# Engineering an antibody Fv against Faa4p

The target is the long chain fatty acid-CoA synthetase Faa4p from Mycobacteriaceae.

Target sequence: MPTQSARTVSAQPVRSGRSIRRVVPGLTAGQCFEIEVRPEVTGWAIRIPEIGAVAHASRRAAVEIMARKYIAARTGIPLGYITVIVRD

Starting Fv, numbered sequentially along each chain: VH: EVQLQQSGAELVKPGASVKLSCKASGYTSRISYAHWVKQRPGQGLEWIGLIDVGKGNTYYNEKFKTRATLTVDKSSSTAYMQLSSLTSEDSAVYYCARQDVSSTHSRNVVWGTGTTVTVSS VL: QIVLTQSPALMAASPGEKVTITCSVSSSIDSFLLHWYQQKSETSPKPWIYGGSNLFSGVPIRFSGSGSGTSYSLTISSLEAEDAATYYCQQLAQSPPTFGGGTKLEIK

Modelled complex:
């Protein structure tokens, strides 16, 4: 119960810039990876400690999707099964 | 170095089930995923699903979801795939593959040797 | 689901020749979600190129990958006899992950 609220576990629809679909009850919303984000002169550096990798995004709004794409590329996990959480 | 040892060839009748195993030996990280892939001659490669070895979460290709079951035995570092209601279309080589995302090796993906399943009436 | 079409399905080339194999994807994907595998006869597939252009460890530098959107290629700058194999592309952009039908490369 630490960071996950009871509301987010109970079959909430997954929302994105595309169609909304229902998350199957009891199914974790994919593999969650923690990322660290730092501004750079030319954009944003994205550290992904769990896979020992650093990625880059040109805009802050693209950080999460770029991280997920990089993780998919390194792990073979399909993009739709990957989530990220930015560490404060 | 991580190696994946898959169970031996299977000859089965239509309608039966098989349970294939994929045992990891060598170093494995605490975060690992096991994929299962089917290969028929002339049909190429087809992804069946994956399982999070640590947590047991499973994800399936909808084509196989009603007949395939992925499980793990964490104590033996062995992933399993059970495939039921077999038909001649299921005659194939089945591979497991594991990603070891925390490995210090430059290659984080390992494929097993494959298990041949033959469904014969 | 996303369909990957490889061409040619079969080709032969002489040692020293430049070889290019293509992978056409039915809808545009980010190149970071396009992988290549090498498979030799009677063996399992080997990861070869990830993210469209990045070589896995141990892959000879004569191999390269390029492309974006719906069109990707694998190139061998100077063919070696050991490169005889079937090459598959794979996409990870949409579930289920799908593979191309393969390109079998033979040595003349």
């Amino acid at each position: 119960m630490p960071t996950q609220s009871a509301r987010t576990v109970s079959a909430q629809p997954v929302r994105s810039g595309r169609s909304i679909r229902r998350v199957v009850p009891g199914l974790t919303a994919g593999q969650c990876f923690e990322i660290e984000v730092r501004p750079e002169v030319t954009g944003w550096a994205i550290r992904i400690p769990e896979i020992g990798a650093v990625a880059h995004a040109s805009r802050r709004a693209a950080v999460e999707i770029m991280a997920r794409k990089y993780i998919a590329a390194r792990t073979g996990i399909p993009l739709g099964y990957i989530t990220v959480i930015v560490r404060d | 170095e991580v190696q994946l040892q898959q169970s031996g060839a299977e000859l089965v009748k239509p309608g039966a089930s098989v349970k294939l195993s994929c045992k990891a030996s060598g170093y494995t990280s605490r975060i690992s995923y096991a994929h299962w892939v089917k290969q028929r001659p002339g049909q190429g490669l087809e992804w069946i699903g994956l399982i999070d070895v640590g947590k047991g979460n499973t994800y399936y290709n909808e084509k196989f979801k009603t007949r395939a079951t992925l499980t793990v035995d964490k104590s033996s570092s062995t992933a399993y795939m059970q495939l039921s209601s077999l038909t001649s279309e299921d005659s194939a080589v089945y591979y497991c593959a594991r990603q070891d995302v925390s490995s210090t090796h430059s290659r984080n993906v390992v494929w097993g040797t494959g298990t041949t399943v033959t469904v014969s009436s | 689901q996303i369909v990957l079409t490889q061409s040619p399905a079969l080709m032969a080339a002489s040692p020293g020749e430049k070889v290019t194999i293509t992978c056409s994807v039915s809808s545009s994907i980010d190149s970071f979600l396009l992988h290549w595998y090498q498979q030799k006869s009677e063996t399992s597939p080997k990861p070869w190129i990830y993210g469209g252009s990045n070589l896995f460890s141990g892959v000879p530098i004569r191999f390269s990958g390029s492309g974006s959107g719906t069109s990707y290629s694998l190139t061998i700058s100077s063919l070696e006899a050991e490169d005889a194999a079937t090459y598959y592309c794979q996409q990870l952009a949409q579930s289920p992950p799908t593979f191309g039908g393969g390109t079998k490369l033979e040595i003349k």

Every structure and every effect on binding described here is a computational prediction, not a measurement.

## The heavy chain facing target residues 75 to 81

Variant 1 makes two heavy-chain mutations, H to G at position 35 and Q to E at position 99. It is a poorer predicted binder than the starting design, which remains the reference. Heavy-chain H35 lightly brushes target T75, G76 and I77, and Q99 rests against T75. Removing a ring and adding a charge may suit this uncharged patch badly, but the variant cannot be placed reliably on the target.

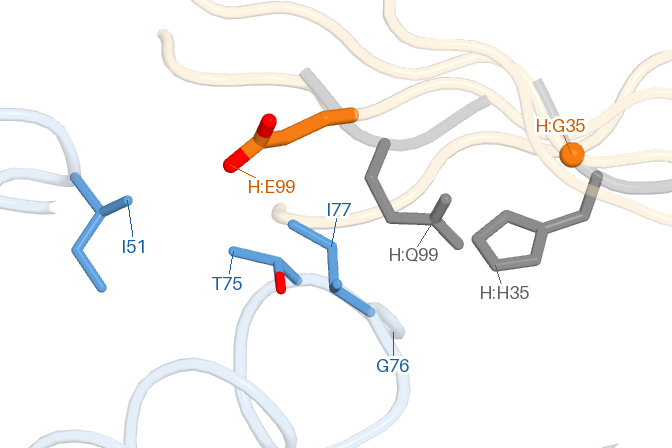
Heavy-chain H to G at position 35 and Q to E at position 99, with old side chains gray, new ones orange, and target I51, T75, G76 and I77 blue. Dashes in these pictures mark polar contacts in a single prediction; a bond that most other predictions lack is treated as absent in the text.

Variant 2 changes heavy-chain L to Q at position 50, in CDR-H2, and computed binding goes down. The leucine lies against target Y81, whereas the glutamine variant has no dependable modelled position. A polar amide probably substitutes poorly for this hydrophobic contact, and leucine stays.

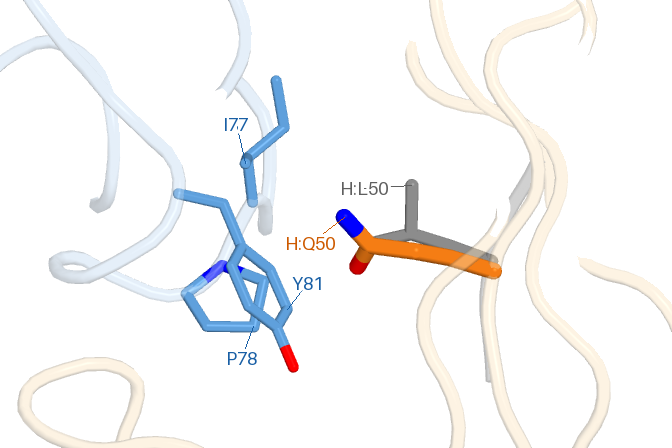
Heavy-chain L to Q at position 50, overlaid on the reference pose near target I77, P78 and Y81.

## The light chain along the target helix

Variant 3 changes light-chain F to M at position 32, in CDR-L1, for a predicted gain. The phenylalanine contacts target K69, Y70 and A73. Methionine keeps K69 and Y70 but trades A73 for M66, perhaps because a flexible side chain follows the helix more easily than a rigid ring. Elsewhere, heavy-chain W47 meets target P78, heavy-chain Y59 meets target Q31, and the backbone of heavy-chain Y60 hydrogen-bonds to target Y81. This variant becomes the reference.

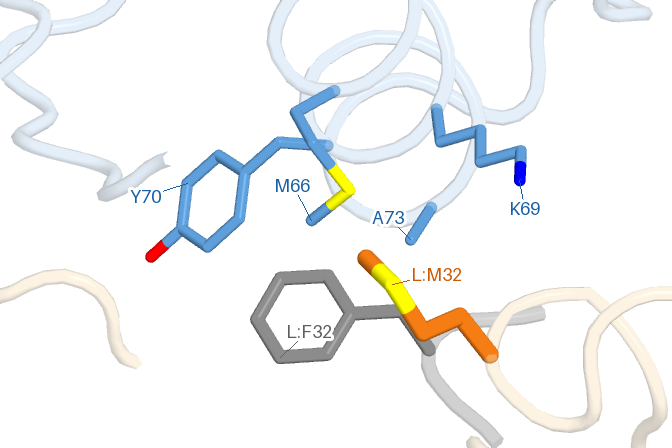
Light-chain F to M at position 32, beside target M66, K69, Y70 and A73.

Variant 4 combines heavy-chain L to R at position 50 with light-chain D to L at position 30 and L to F at position 92. The predicted loss is large, and none is kept. In the reference, heavy-chain L50 contacts target I77, light-chain D30 forms a salt bridge with target K69, and light-chain L92 sits against target G76. Charge at a hydrophobic contact, loss of the ion pair and crowding could each contribute, but the new pose is uncertain.

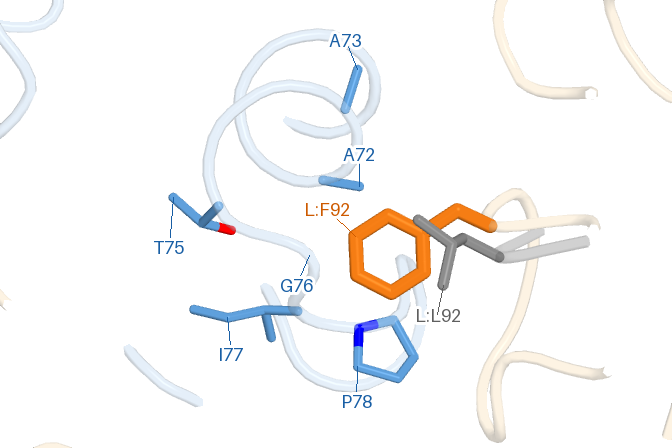
Light-chain L to F at position 92, overlaid on the reference pose near target A72, A73, G76 and P78.

## The CDR3 loops at the end of the helix

Variant 5 carries heavy-chain Q to Y at position 99 and H to D at position 105, plus light-chain P to K at position 97. Computed binding goes up sharply, and all three enter the reference. Heavy-chain Y99 gives up glutamine's hydrogen bonds to the target backbone at R74 and G76, and lies against T75 and G76. Light-chain K97 keeps proline's contact with target P78 and donates a hydrogen bond to the G76 backbone, which proline cannot do. Heavy-chain position 105 has no lasting contact before or after. The new ring and donor plausibly complement each other, although no mutation is isolated.

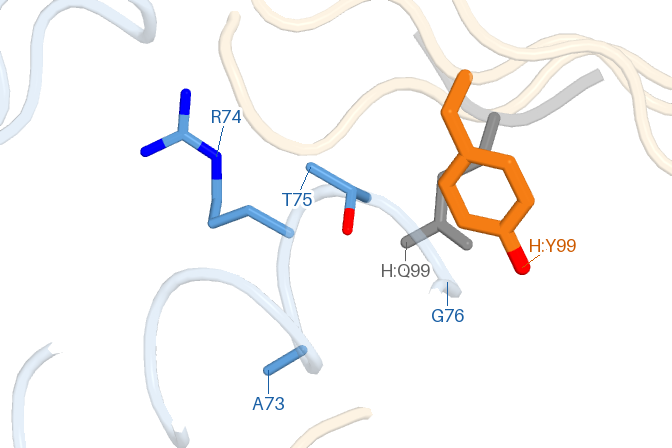
Heavy-chain Q to Y at position 99, beside target A73, R74, T75 and G76.

Variant 6 joins heavy-chain V to T at position 101 with light-chain S to D at position 95 and K to S at position 97. It is a poorer predicted binder and is set aside. Heavy-chain T101 retains target I51 but loses T75, while light-chain D95 retains the hydrogen bond to target Y81 but loses P78. The short light-chain S97 no longer bonds to target G76 and only grazes P78. Thinner contact at all three sites probably adds up.

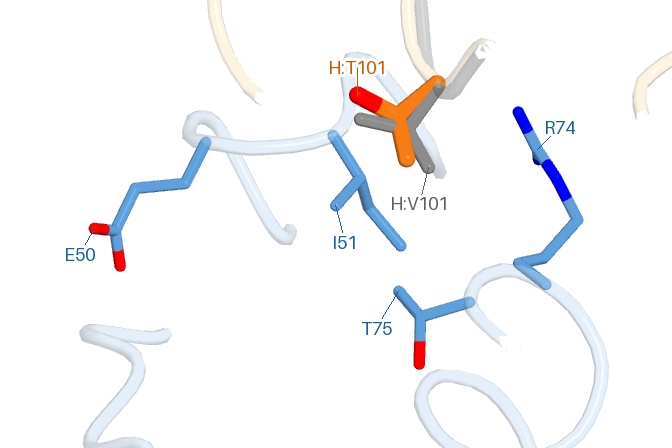
Heavy-chain V to T at position 101, beside target E50, I51, R74 and T75.

## The target strand and the neighbouring loop

Variant 7 changes heavy-chain Y to F at position 33 and light-chain H to F at position 35. The pair gives a better predicted binder and is carried forward. Heavy-chain F33 keeps tyrosine's contacts with target T75 and I77 and adds the target strand residues Q31 and F33. Light-chain F35 settles against target A73, which histidine only skims, and heavy-chain Y59 gains a hydrogen bond to the target G30 backbone. Less polar rings seem to suit these surfaces, though their separate shares are unknown.

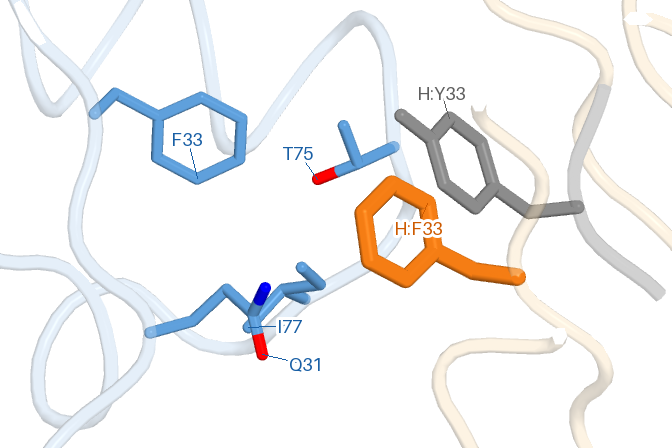
Heavy-chain Y to F at position 33, beside target Q31, F33, T75 and I77.

Variant 8 makes heavy-chain Y to T at position 99 and N to K at position 108, with light-chain A to Q at position 93. Computed binding goes down, so the reference stands. Heavy-chain T99 scarcely reaches the target, and K108 loses asparagine's hydrogen bond to the target R74 backbone. Light-chain Q93 gains contact and a backbone hydrogen bond with target L79, but heavy-chain F33 leaves the strand. The lost aromatic packing may outweigh the additions.

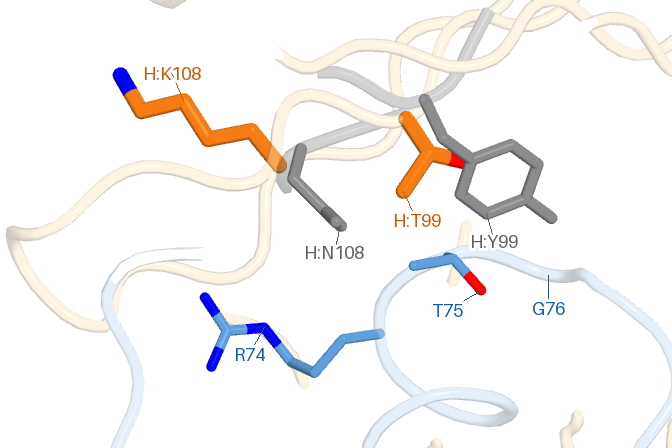
Heavy-chain Y to T at position 99 and N to K at position 108, beside target R74, T75 and G76.

Variant 9 has three heavy-chain mutations: I to L at position 31, F to L at position 33 and N to H at position 57. A large predicted loss rules it out. In the reference, I31 contacts target E50, the ring at position 33 spans strand and loop, and N57 hydrogen-bonds to target Q31. Leucine may be too small to replace that ring, and histidine may miss the bond, but the modelled pose is too uncertain to tell.

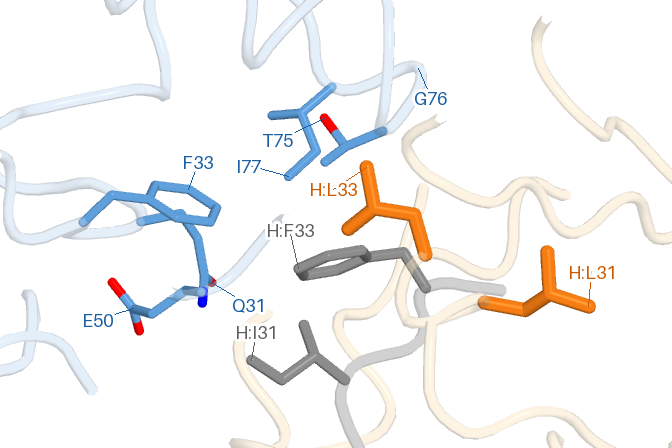
Heavy-chain I to L at position 31 and F to L at position 33, overlaid on the reference pose near target Q31, F33, E50 and I77.

## CDR-L3 and the heavy-chain rim

Variant 10 combines heavy-chain S to Y at position 103 with light-chain L to D at position 92 and S to Y at position 95. It is a much poorer predicted binder and is dropped. Heavy-chain position 103 loses its backbone hydrogen bond to target R74. Light-chain D92 keeps the backbone bond to target L79 but leaves G76, and Y95 touches target Y81 without serine's hydrogen bond or P78 contact. The Fv shifts and loses strand contacts, suggesting that the new charge and bulk fit poorly.

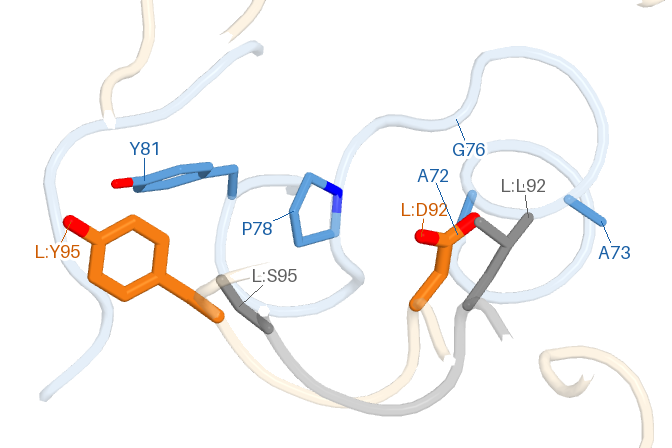
Light-chain L to D at position 92 and S to Y at position 95, beside target G76, P78 and Y81.

Variant 11 makes light-chain A to Q at position 93 alone. Computed binding is essentially unchanged, and alanine stays. Both residues merely brush target L79, so the loss in variant 8 more likely comes from its heavy-chain mutations. The bond from heavy-chain N108 to target R74 disappears here too, suggesting that it is dispensable by itself.

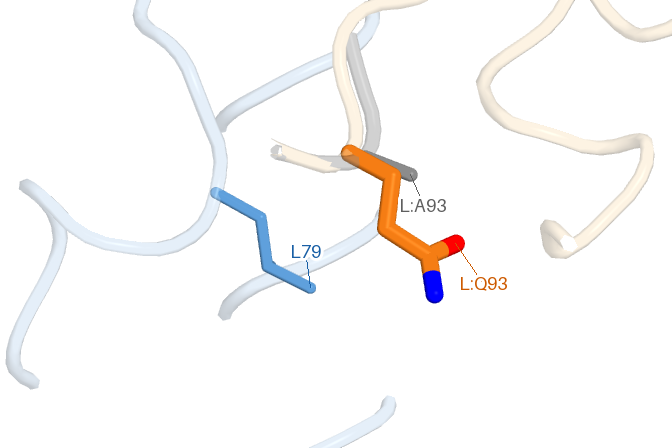
Light-chain A to Q at position 93, beside target L79.

Variant 12 changes heavy-chain K to N at position 55, in CDR-H2. Computed binding goes down steeply, and lysine is retained. K55 only grazes target Q31, C32 and E50, and asparagine makes no persistent contact. Yet the pose moves: heavy-chain F33 and N57 lose target Q31, and heavy-chain Y59 loses its bond to target G30. Lysine's direct contacts do not explain so large an effect, although attraction to target E50 might help orient the loop.

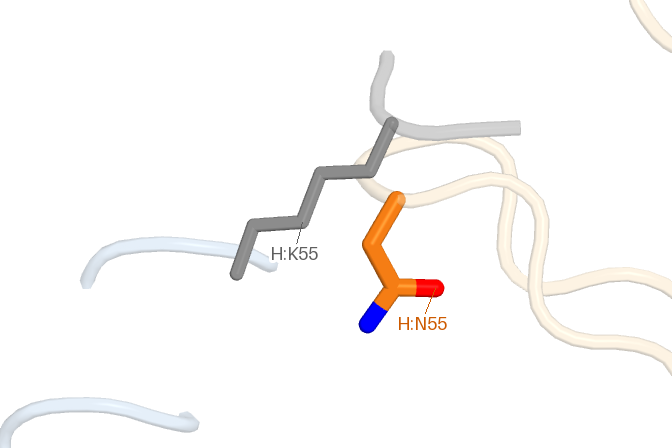
Heavy-chain K to N at position 55, with the reference overlaid on the new pose and no target residue near enough to draw.

Variant 13 isolates heavy-chain I to L at position 31. Predicted binding holds about level, and the reference is unchanged. Isoleucine rests on target E50, while leucine makes only glancing contact with target F33 and E50. This tolerance points to heavy-chain position 33 or 57 as the likelier source of the loss in variant 9.

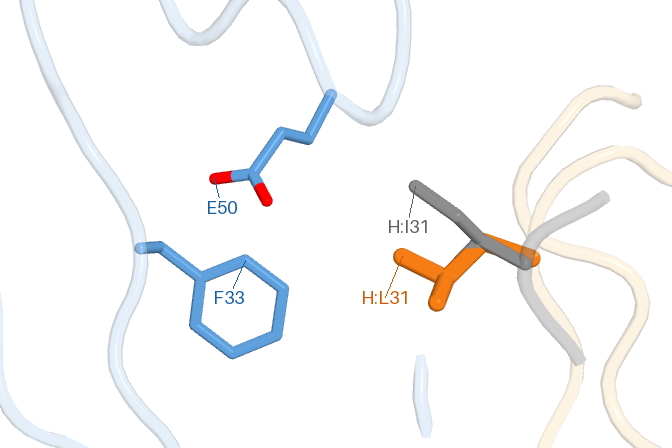
Heavy-chain I to L at position 31, beside target F33 and E50.

## Both chains around the helix and loop

Variant 14 carries heavy-chain N to H at position 108 with light-chain M to F at position 32 and L to S at position 33. The result is a large predicted loss, and none is adopted. In the reference, heavy-chain N108 bonds to target R74, light-chain M32 follows the helix, and light-chain L33 bridges target K69 and L79. The new contacts cannot be assigned. Since the starting design accommodates light-chain F32, that reversal is probably only part of the cause, and serine may be too small and polar to replace L33.

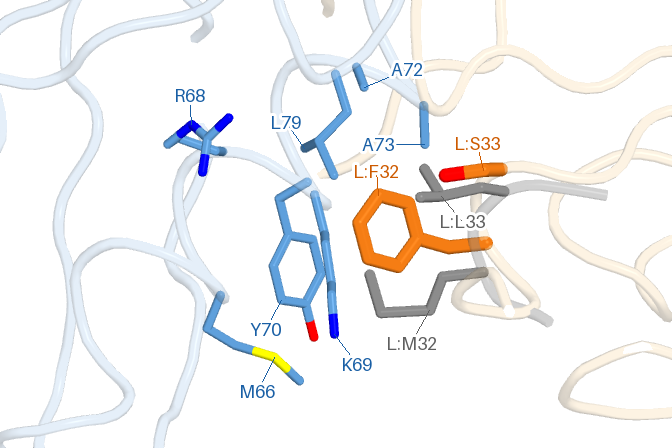
Light-chain M to F at position 32 and L to S at position 33, overlaid on the reference pose near target M66, K69, Y70 and L79.

Variant 15 makes heavy-chain I to S at position 31 and H to S at position 35, plus light-chain A to Y at position 93. It is a far poorer predicted binder and is discarded. Neither serine holds the target, whereas heavy-chain I31 contacts target E50, and H35 lies against target G76 and hydrogen-bonds to the T75 backbone. The Fv moves, leaving light-chain Y93 loosely near target E36 and R87 instead of L79. Shortened heavy-chain side chains, the bulky tyrosine, or both could be responsible.

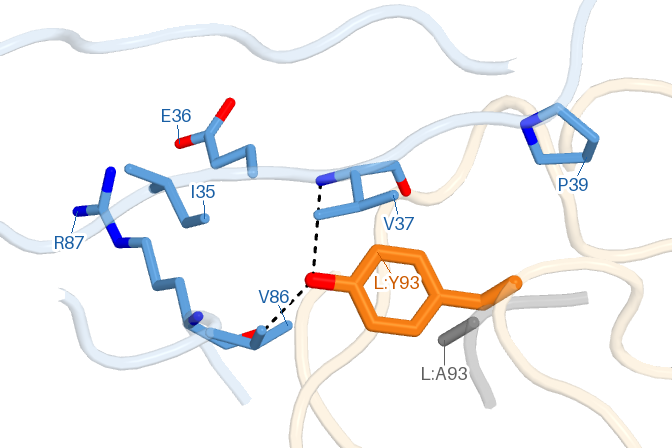
Light-chain A to Y at position 93, with the reference overlaid on the new pose near target E36, V37 and R87.

Variant 16 combines heavy-chain Y to I at position 99 and N to D at position 108 with light-chain L to Q at position 33. Computed binding falls sharply, and the reference stands. The mutations remove the ring against target T75 and G76, put an acid where an amide bonds to the target R74 backbone, and make the bridge between target K69 and L79 polar. Each is a plausible cost, but no reliable pose distinguishes them.

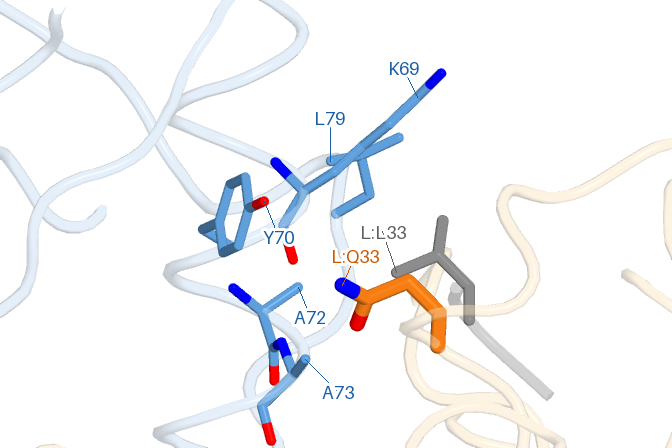
Light-chain L to Q at position 33, overlaid on the reference pose near target K69, A72, A73 and L79.

Variant 17 introduces heavy-chain N to Y at position 108 with light-chain L to F at position 92 and S to F at position 95. The predicted loss is large, so none is kept. Heavy-chain Y108 contacts target A73 and R74, and its hydrogen bond moves to the A73 backbone. Light-chain F92 adds target A72 and A73 to leucine's contacts. However, light-chain F95 loses target P78 and the hydrogen bond to Y81, while heavy-chain F33, W47 and Y59 lose interactions with target Q31, P78 and G30, respectively. Larger rings apparently add local contact at the expense of the wider fit.

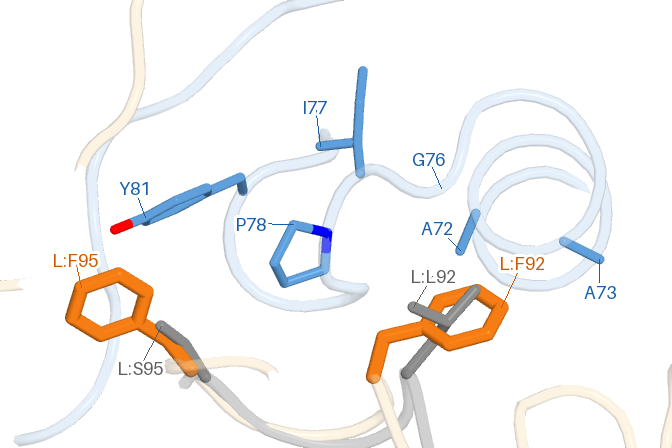
Light-chain L to F at position 92 and S to F at position 95, beside target A72, A73, G76, P78 and Y81.

## The whole interface

The best design is variant 7, a far better predicted binder than the start, with a confidently modelled interface. It carries the new heavy-chain residues F33, Y99 and D105 and light-chain residues M32, F35 and K97.

Final sequence: VH: EVQLQQSGAELVKPGASVKLSCKASGYTSRISFAHWVKQRPGQGLEWIGLIDVGKGNTYYNEKFKTRATLTVDKSSSTAYMQLSSLTSEDSAVYYCARYDVSSTDSRNVVWGTGTTVTVSS VL: QIVLTQSPALMAASPGEKVTITCSVSSSIDSMLLFWYQQKSETSPKPWIYGGSNLFSGVPIRFSGSGSGTSYSLTISSLEAEDAATYYCQQLAQSPKTFGGGTKLEIK

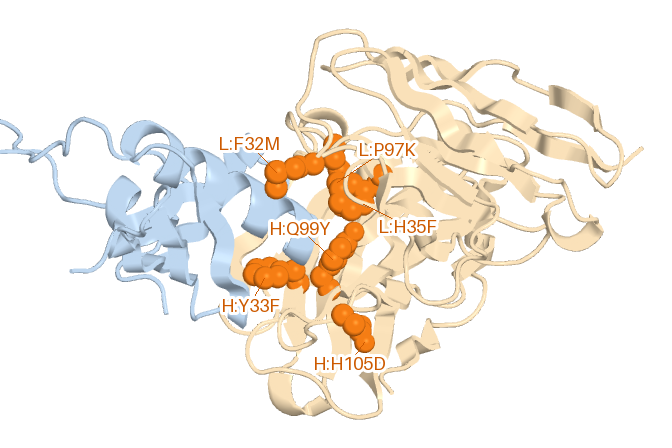
The final complex, with the target pale blue, the Fv pale orange and side chains that differ from the start as orange spheres.

The predictions favor a binder that surrounds target residues 73 to 81 with hydrophobic side chains and hydrogen-bond donors. Heavy-chain F33 and Y99 and light-chain F35 supply rings, supported by leucines at heavy-chain position 50 and light-chain positions 33 and 92. Heavy-chain H35 and light-chain K97 bond to the target backbone, and the small light-chain S95 bonds to target Y81.

On the helix, the predictions favor flexible, nonpolar light-chain M32, alongside the acidic D30 that pairs with target K69. Near the strand, they favor keeping heavy-chain K55 and the hydrogen bonds from heavy-chain D52, N57 and Y59 to target Q31.

Single mutations argue against glutamine at heavy-chain position 50 and asparagine at position 55. Combined mutations argue, less decisively, against removing the rings at heavy-chain positions 33, 35 and 99, replacing heavy-chain N108, making light-chain position 33 polar, or placing acids or aromatics at light-chain positions 92 and 95. Overall, the predictions favor side chains that let the Fv hold helix, loop and strand at once.